Engineer: The target is a cupin type-1 domain-containing protein from Gammaproteobacteria, possibly just one domain of it, and the binder is a 93-residue minibinder.

Target sequence: MKKALIFLSLAGSFFFSFYSLNAAEMVDDFVVIQLDDIEWDENLNEVQRRVIYGDPDTEGLYIMRVRFWPGGSSLPHYHTQDRFVTVIEGTWHAGTDASHDMENTTAIPPGGFMIHPAGAVHYDGSRGGPVVVEIRGMGPVVTEYVDIVP

Starting binder: NVEKAKKKAEKELKKLLKQVDDKNAKKIKKLFDKIMELIAKHFSPKDQQILLKMLYNTLKYIVDDDLPDDEAVKLMKEFLKFVESFAKKKNKN

Predicted complex (target, then binder):
């Protein structure tokens, strides 16, 4: 029996659809994450990332924090989906080309917001002092690095 | 090498100290000296080079953009806290 009555209870198929919908509802309790609760790696990589909700490798919303060490920055890159960035701590410096020229950037203090469109090449980070941003987006997302073009 | 990185940071510090008033110059020098002491004491030569590059970049930013004295002091204090925090994590191994 291949009818759309499957949606009744043949039901098993329809049941699977309901389970898929339920799988999208993942938050069971209130969650509080303070700025100092995030533990960064014990290495001096200039850019570090911590996912605080979801998974950027799978379908659905993810939220992550990105930290730039003082004077540290990302190399030019783009993402395969839009990213929405809010500045949490420090002054974030954002460049919108492949130059990696940190002197040619927009300075965005805490509370500032920027959208990195899918496919748009950018680089960003700190010119001094620590910087933390929050990034939200829809997964799956891939990051691709490009050559520096002065 | 570490020695070259130290000299670059020291050169930028000299420029910064000429930009600020005497009171803030004294504060900044004190913060710089403490940062340098911690870097030398707690980190491998590889990590020292990385930290000194970050310090140079921070000093260059302050100098090139002629940041207000209080912001210069604030950034130096923040750099010290960063080095102190990272030194603490290393000591917990």

What is the site like?

Analyst: It is mostly loops, including target Glu42 to Glu46, Trp69 to Gly71 and Arg127 to Pro130, faced by binder helices 3 and 4. All structures and outcomes here come from a structural model, so they are plausible but untested.

Engineer: The first step combines p.Tyr61Leu and p.Phe82Tyr. What happens?

Analyst: Binder Tyr61 rests on target Arg127, and Phe82 on target Trp69 and Pro70. Predicted affinity is much lower, with no reliable pose. Losing a ring or pushing a hydroxyl into a nonpolar patch could each be responsible.

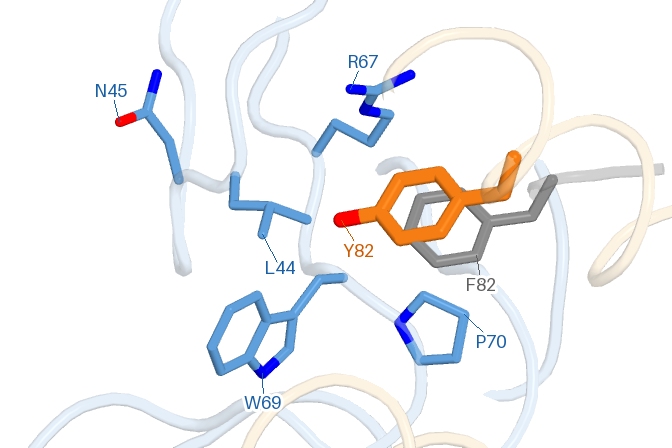
The p.Phe82Tyr site near target Trp69 and Pro70, with the old side chain gray, the new one orange and target residues blue. Dashes in these pictures mark polar contacts in a single prediction; the text follows the consensus of the predictions, so the two can differ.

Engineer: What about p.Lys60Leu with p.Phe79Thr?

Analyst: In helix 3, Lys60 forms a salt bridge with target Glu103; in helix 4, Phe79 touches target Pro70. The pair is expected to hurt, and the binder's placement becomes uncertain. It gives up both a charge pair and a broad nonpolar surface, so either may matter.

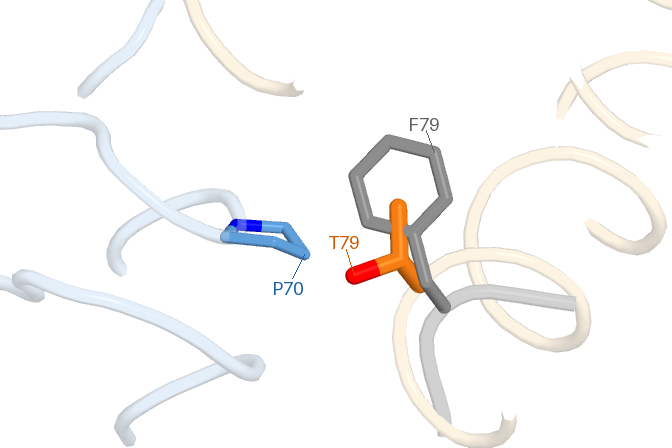
The p.Phe79Thr site beside target Pro70.

Engineer: And p.Met54Lys with p.Glu78Ile?

Analyst: Met54 lies against target Trp69 and Pro70, and Glu78 against target Pro130. This is computed to be strongly unfavorable, and no dependable pose emerges. Burying lysine's charge may be costly, though its effect isn't isolated.

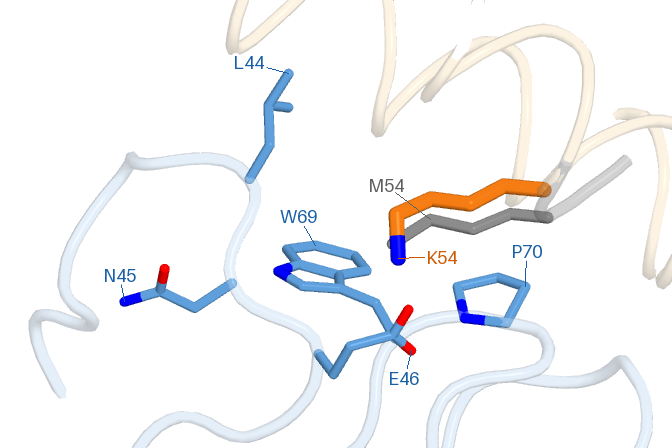
The p.Met54Lys site near target Trp69 and Pro70.

Engineer: How do p.Asn57Ala and p.Phe82Met fare?

Analyst: Asn57 only grazes target Gly71 and Arg127, while Phe82 covers target Trp69 and Pro70. Together the mutations are predicted to stabilize the complex, and they enter the baseline. Met82 keeps both partners, Ala57 stays in light contact, and target Gly128 now meets binder Tyr61 instead of Thr58. Less bulk at 57 or more flexibility at 82 may let the helices settle.

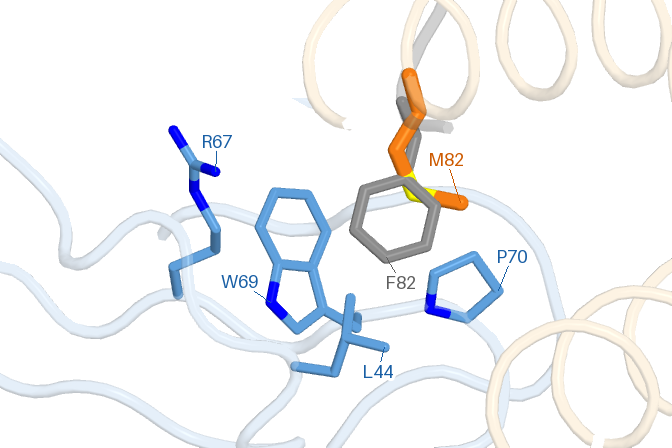
The p.Phe82Met site with target Trp69 and Pro70.

Engineer: What does p.Leu51Tyr do?

Analyst: Leu51, in helix 3, packs against target Leu44. Predicted affinity is lower than the baseline's. Tyrosine finds no lasting partner, and binder Asp47 also loses target Leu44, suggesting that the larger ring fits poorly here.

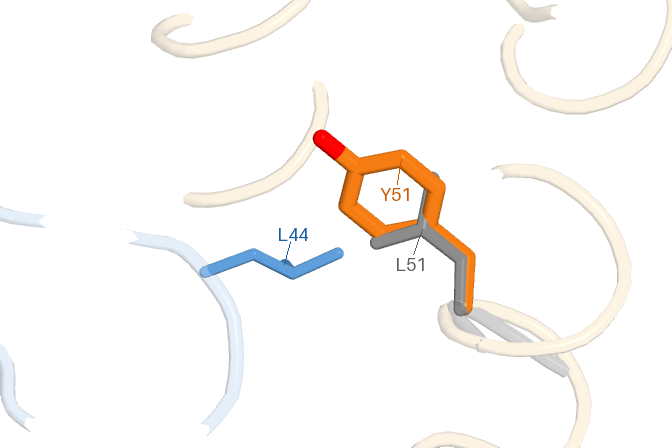
The p.Leu51Tyr site by target Leu44.

Engineer: Next come p.Ala57Leu and p.Lys89Tyr.

Analyst: Ala57 brushes target Pro70, Gly71 and Arg127, and Lys89 leans on target Glu42. The combination is expected to hurt badly and leaves the pose unresolved. Leucine may crowd the loops, and tyrosine removes a positive charge beside an acid.

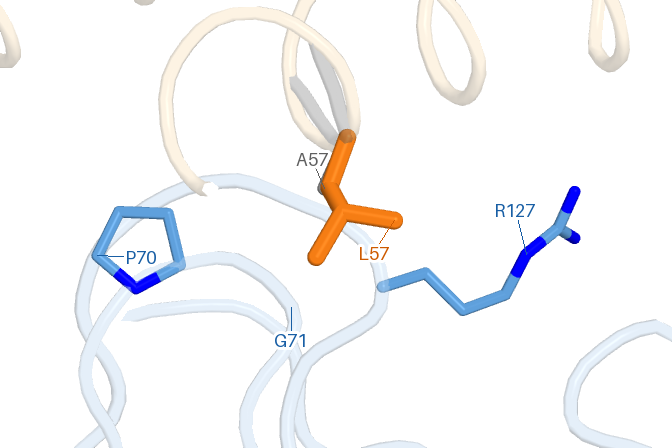
The p.Ala57Leu site near target Pro70, Gly71 and Arg127.

Engineer: Suppose p.Ala57Leu comes with p.Met54Ile instead?

Analyst: Ala57 has those same light contacts, and Met54 sits on target Trp69 and Pro70. The pair is predicted to destabilize the complex greatly, again without a trustworthy pose. Leu57 is the shared suspect, but branched isoleucine might also fit poorly.

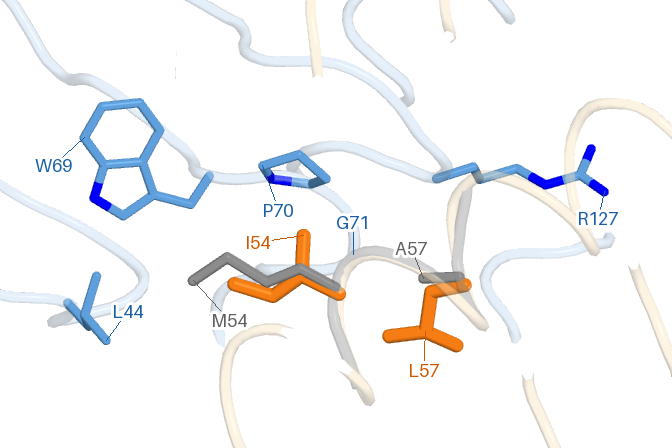
The p.Met54Ile and p.Ala57Leu sites facing target Trp69, Pro70, Gly71 and Arg127.

Engineer: What about p.Lys53Thr alone?

Analyst: Lys53 makes a salt bridge with target Glu46. Its replacement is computed to be highly unfavorable, with no settled pose. Threonine is short, uncharged and less suited to helices, so the cost could involve either the bridge or helix 3 itself.

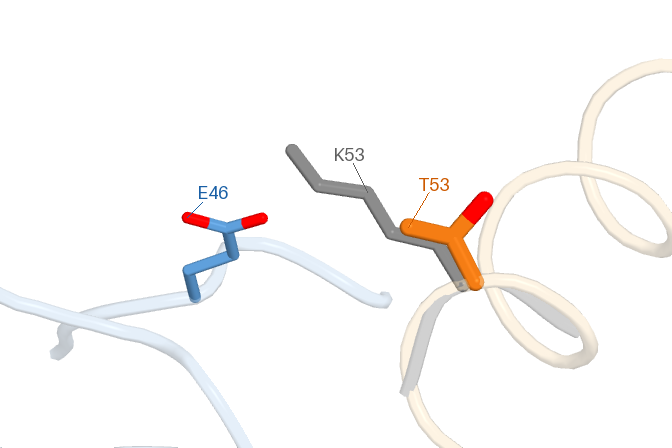
The p.Lys53Thr site opposite target Glu46.

Engineer: And p.Ile50Lys?

Analyst: Ile50, in helix 3, contacts target Leu44. Predicted affinity is much higher, and Lys50 joins the baseline. Lysine keeps that contact and adds a hydrogen bond to the backbone of target Asn43, while binder Thr58 now packs on target Gly128 and bonds to its backbone. A long carbon chain with a charged tip probably suits this acidic loop and its leucine.

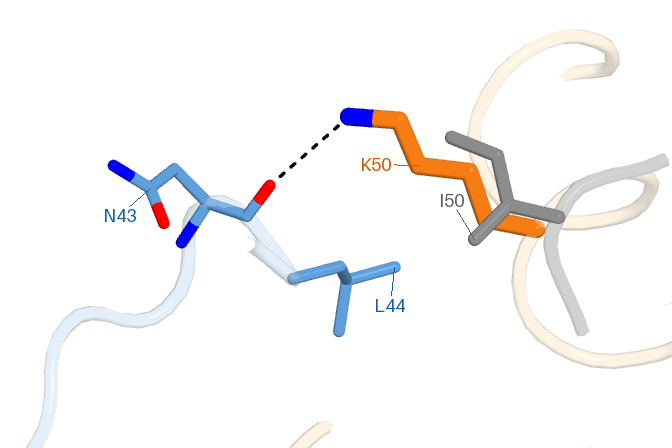
The p.Ile50Lys site with target Asn43 and Leu44.

Engineer: Now take p.Asp47Glu with p.Phe86Ile.

Analyst: Asp47 touches target Leu44, and in this baseline Phe86 touches target Leu44 and Trp69. The step is expected to help, so both mutations carry forward. Glu47 keeps its partner, Ile86 lies along target Glu42, Asn43 and Leu44, and binder Ser85 gains a hydrogen bond to target Glu42. Helix 4 may fit that loop better, though neither mutation is isolated.

Meanwhile, Lys50 loses its bond to target Asn43, Met54 leaves target Pro70, and Lys53 loses its salt bridge, which therefore seems dispensable here.

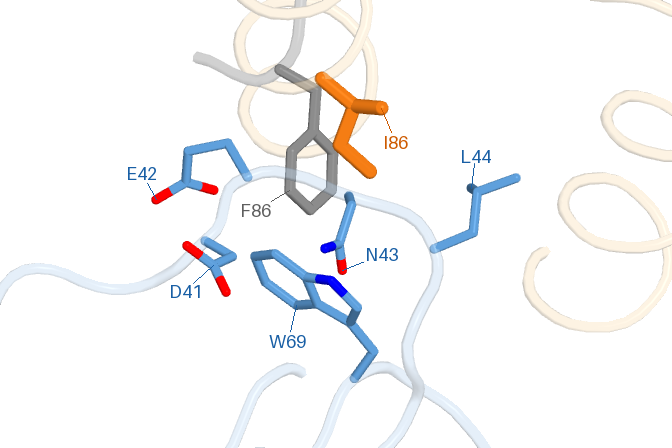
The p.Phe86Ile site among target Glu42, Asn43, Leu44 and Trp69.

Engineer: What follows from p.Phe79Lys and p.Lys89Leu?

Analyst: Phe79 meets target Pro70, and Lys89 meets target Glu42. Predicted affinity is far lower, and no convincing pose remains. Putting charge beside a proline and removing it beside a glutamate may mismatch both spots.

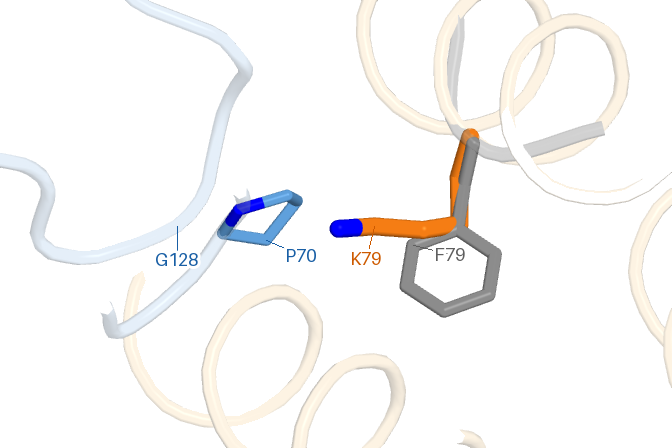
The p.Phe79Lys site near target Pro70 and Gly128.

Engineer: How about p.Met54Ser with p.Met82Phe?

Analyst: Both methionines touch target Trp69, and Met82 also reaches target Pro70. The step is computed to be unfavorable. Ser54 bonds to the backbone of target Pro70, and Phe82 adds target Arg67 and Pro130. However, binder Leu51 shifts from target Leu44 to Trp69, and Ser85 and Ile86 lose target Glu42. The new contacts apparently fail to repay the lost grip on that loop.

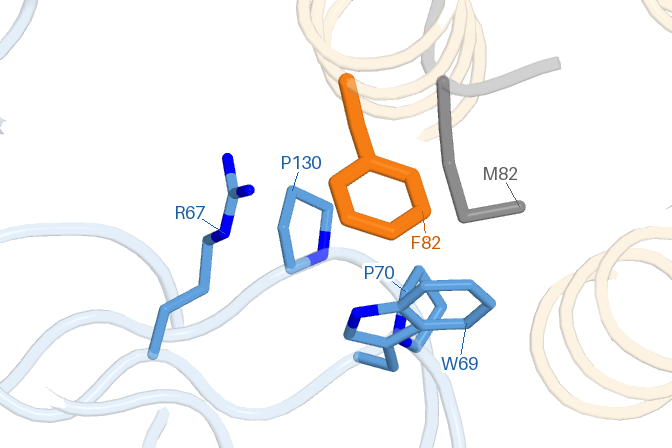
The p.Met82Phe site with target Arg67, Trp69, Pro70 and Pro130.

Engineer: And p.Thr58Leu with p.Ile86Leu?

Analyst: Thr58 bonds to the backbone of target Gly128, and Ile86 spans target Glu42 to Leu44. These are expected to hurt substantially. Leu58 still touches target Gly128 but has no hydroxyl to bond with, and Leu86 moves to target Leu44 and Trp69. Binder Tyr61 also loses its packing and hydrogen bond with target His93, and Glu78 loses target Pro130, so both helices probably shift.

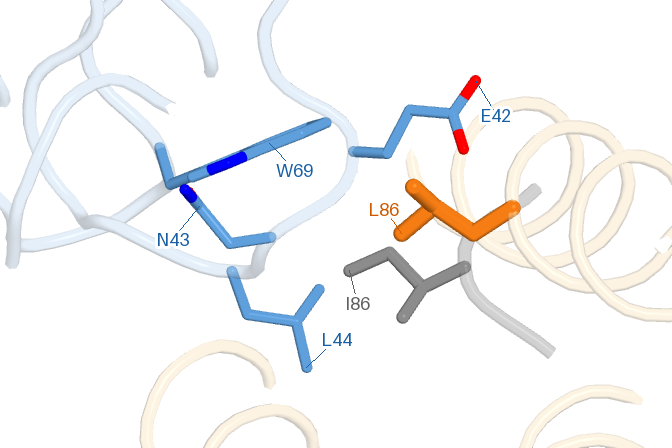
The p.Ile86Leu site near target Glu42, Asn43, Leu44 and Trp69.

Engineer: What if p.Tyr61Leu accompanies p.Met82Asp?

Analyst: Tyr61 bonds to target His93 and packs on it, Arg127 and Gly128; Met82 covers target Trp69 and Pro70. The pair is predicted to destabilize the complex severely, leaving its arrangement uncertain. Leucine cannot make that bond, and aspartate puts charge on a nonpolar patch, so either could explain it.

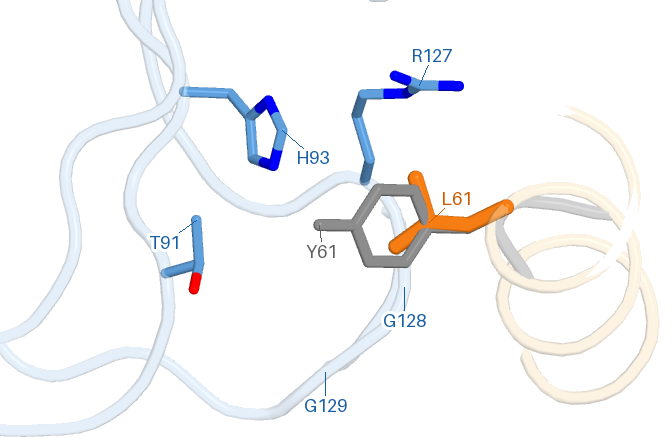
The p.Tyr61Leu site by target His93, Arg127 and Gly128.

Engineer: Consider p.Asp64Val with p.Met82Ala.

Analyst: Asp64 sits near the like charge of target Glu103, and Met82 rests on target Trp69 and Pro70. Predicted affinity is much lower. Val64 makes no steady contact, Ala82 trades target Pro70 for Glu42, and Tyr61 loses its bond to target His93. Any relief from repulsion seems outweighed, perhaps because alanine underfills the patch.

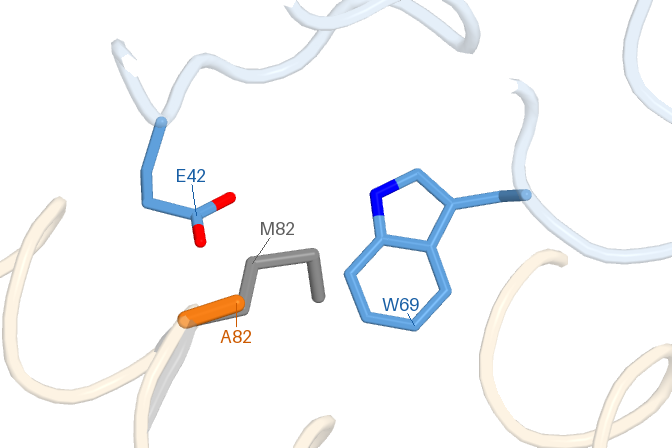
The p.Met82Ala site with target Glu42 and Trp69.

Engineer: How do p.Ala57Val and p.Ile86Leu compare?

Analyst: Ala57 skims target Gly71, Arg127 and Gly128, while Ile86 follows target Glu42 to Leu44. This is computed to be very unfavorable. Val57 still makes only light contact, Leu86 keeps just target Leu44, and Ser85 loses its bond to target Glu42, though a few contacts form elsewhere. Both Leu86 variants slip off target Glu42 and Asn43, hinting that isoleucine's shape matters.

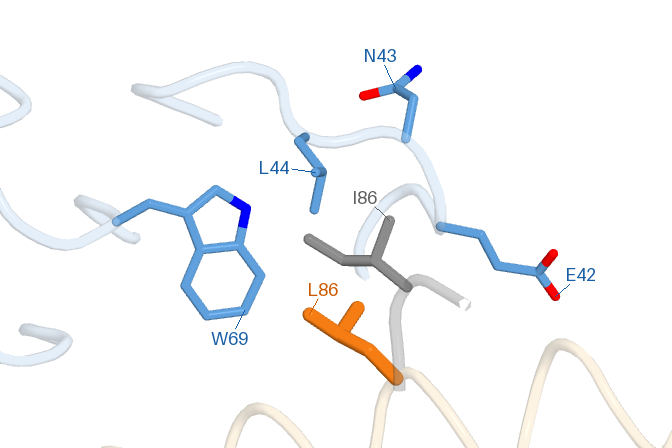
The p.Ile86Leu site beside target Glu42, Asn43 and Leu44.

Engineer: And p.Tyr61Ile by itself?

Analyst: Tyr61 holds target His93, Arg127 and Gly128. The mutation is expected to hurt greatly, and the pose becomes unreliable. This isolates position 61, where isoleucine probably cannot replace the ring's reach and its hydroxyl.

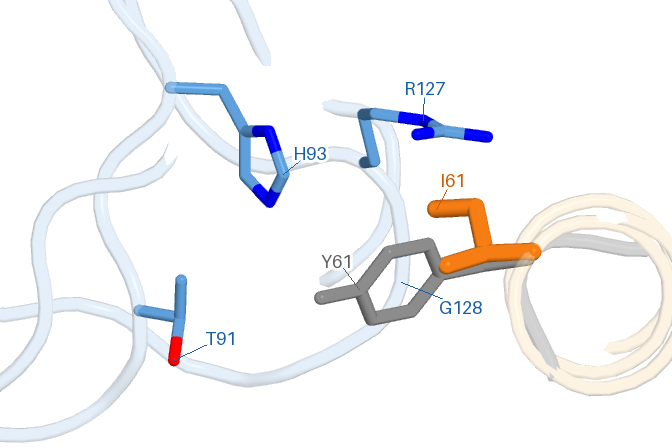
The p.Tyr61Ile site near target His93, Arg127 and Gly128.

Engineer: Which design comes out best overall?

Analyst: The one carrying p.Asp47Glu, p.Ile50Lys, p.Asn57Ala, p.Phe82Met and p.Phe86Ile. Its predicted affinity is far higher than the starting binder's, and its interface is confidently modelled, with Lys50 now bonding to the backbone of target Leu44.

Final binder: NVEKAKKKAEKELKKLLKQVDDKNAKKIKKLFDKIMELIAKHFSPKEQQKLLKMLYATLKYIVDDDLPDDEAVKLMKEFLKMVESIAKKKNKN

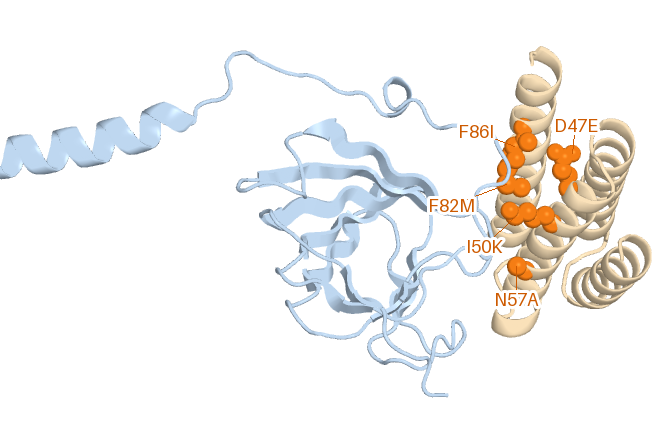
The whole final complex, with the target pale blue, the binder pale orange and side chains that differ from the start as orange spheres.

Engineer: So what does this target want from a binder?

Analyst: Around the target's Glu42 to Leu44 loop, the predictions favor Lys50 for packing plus a backbone bond, and Leu51 for a compact nonpolar fit, supported by Glu47, Ser85 and Ile86. At target Trp69 and Pro70, they favor nonpolar cover from Met54, Phe79 and Met82. Near target His93 and Gly128, they favor Tyr61's ring and hydroxyl, Thr58's hydroxyl and a small Ala57. Binder Lys60, Asp65 and Lys89 complement target Glu103, Arg127 and Glu42, respectively.

Single mutations argue against tyrosine at 51, threonine at 53 and isoleucine at 61. Paired mutations argue, less firmly, against bulk at 57, leucine at 86, and charged or very small side chains at 54, 79 and 82.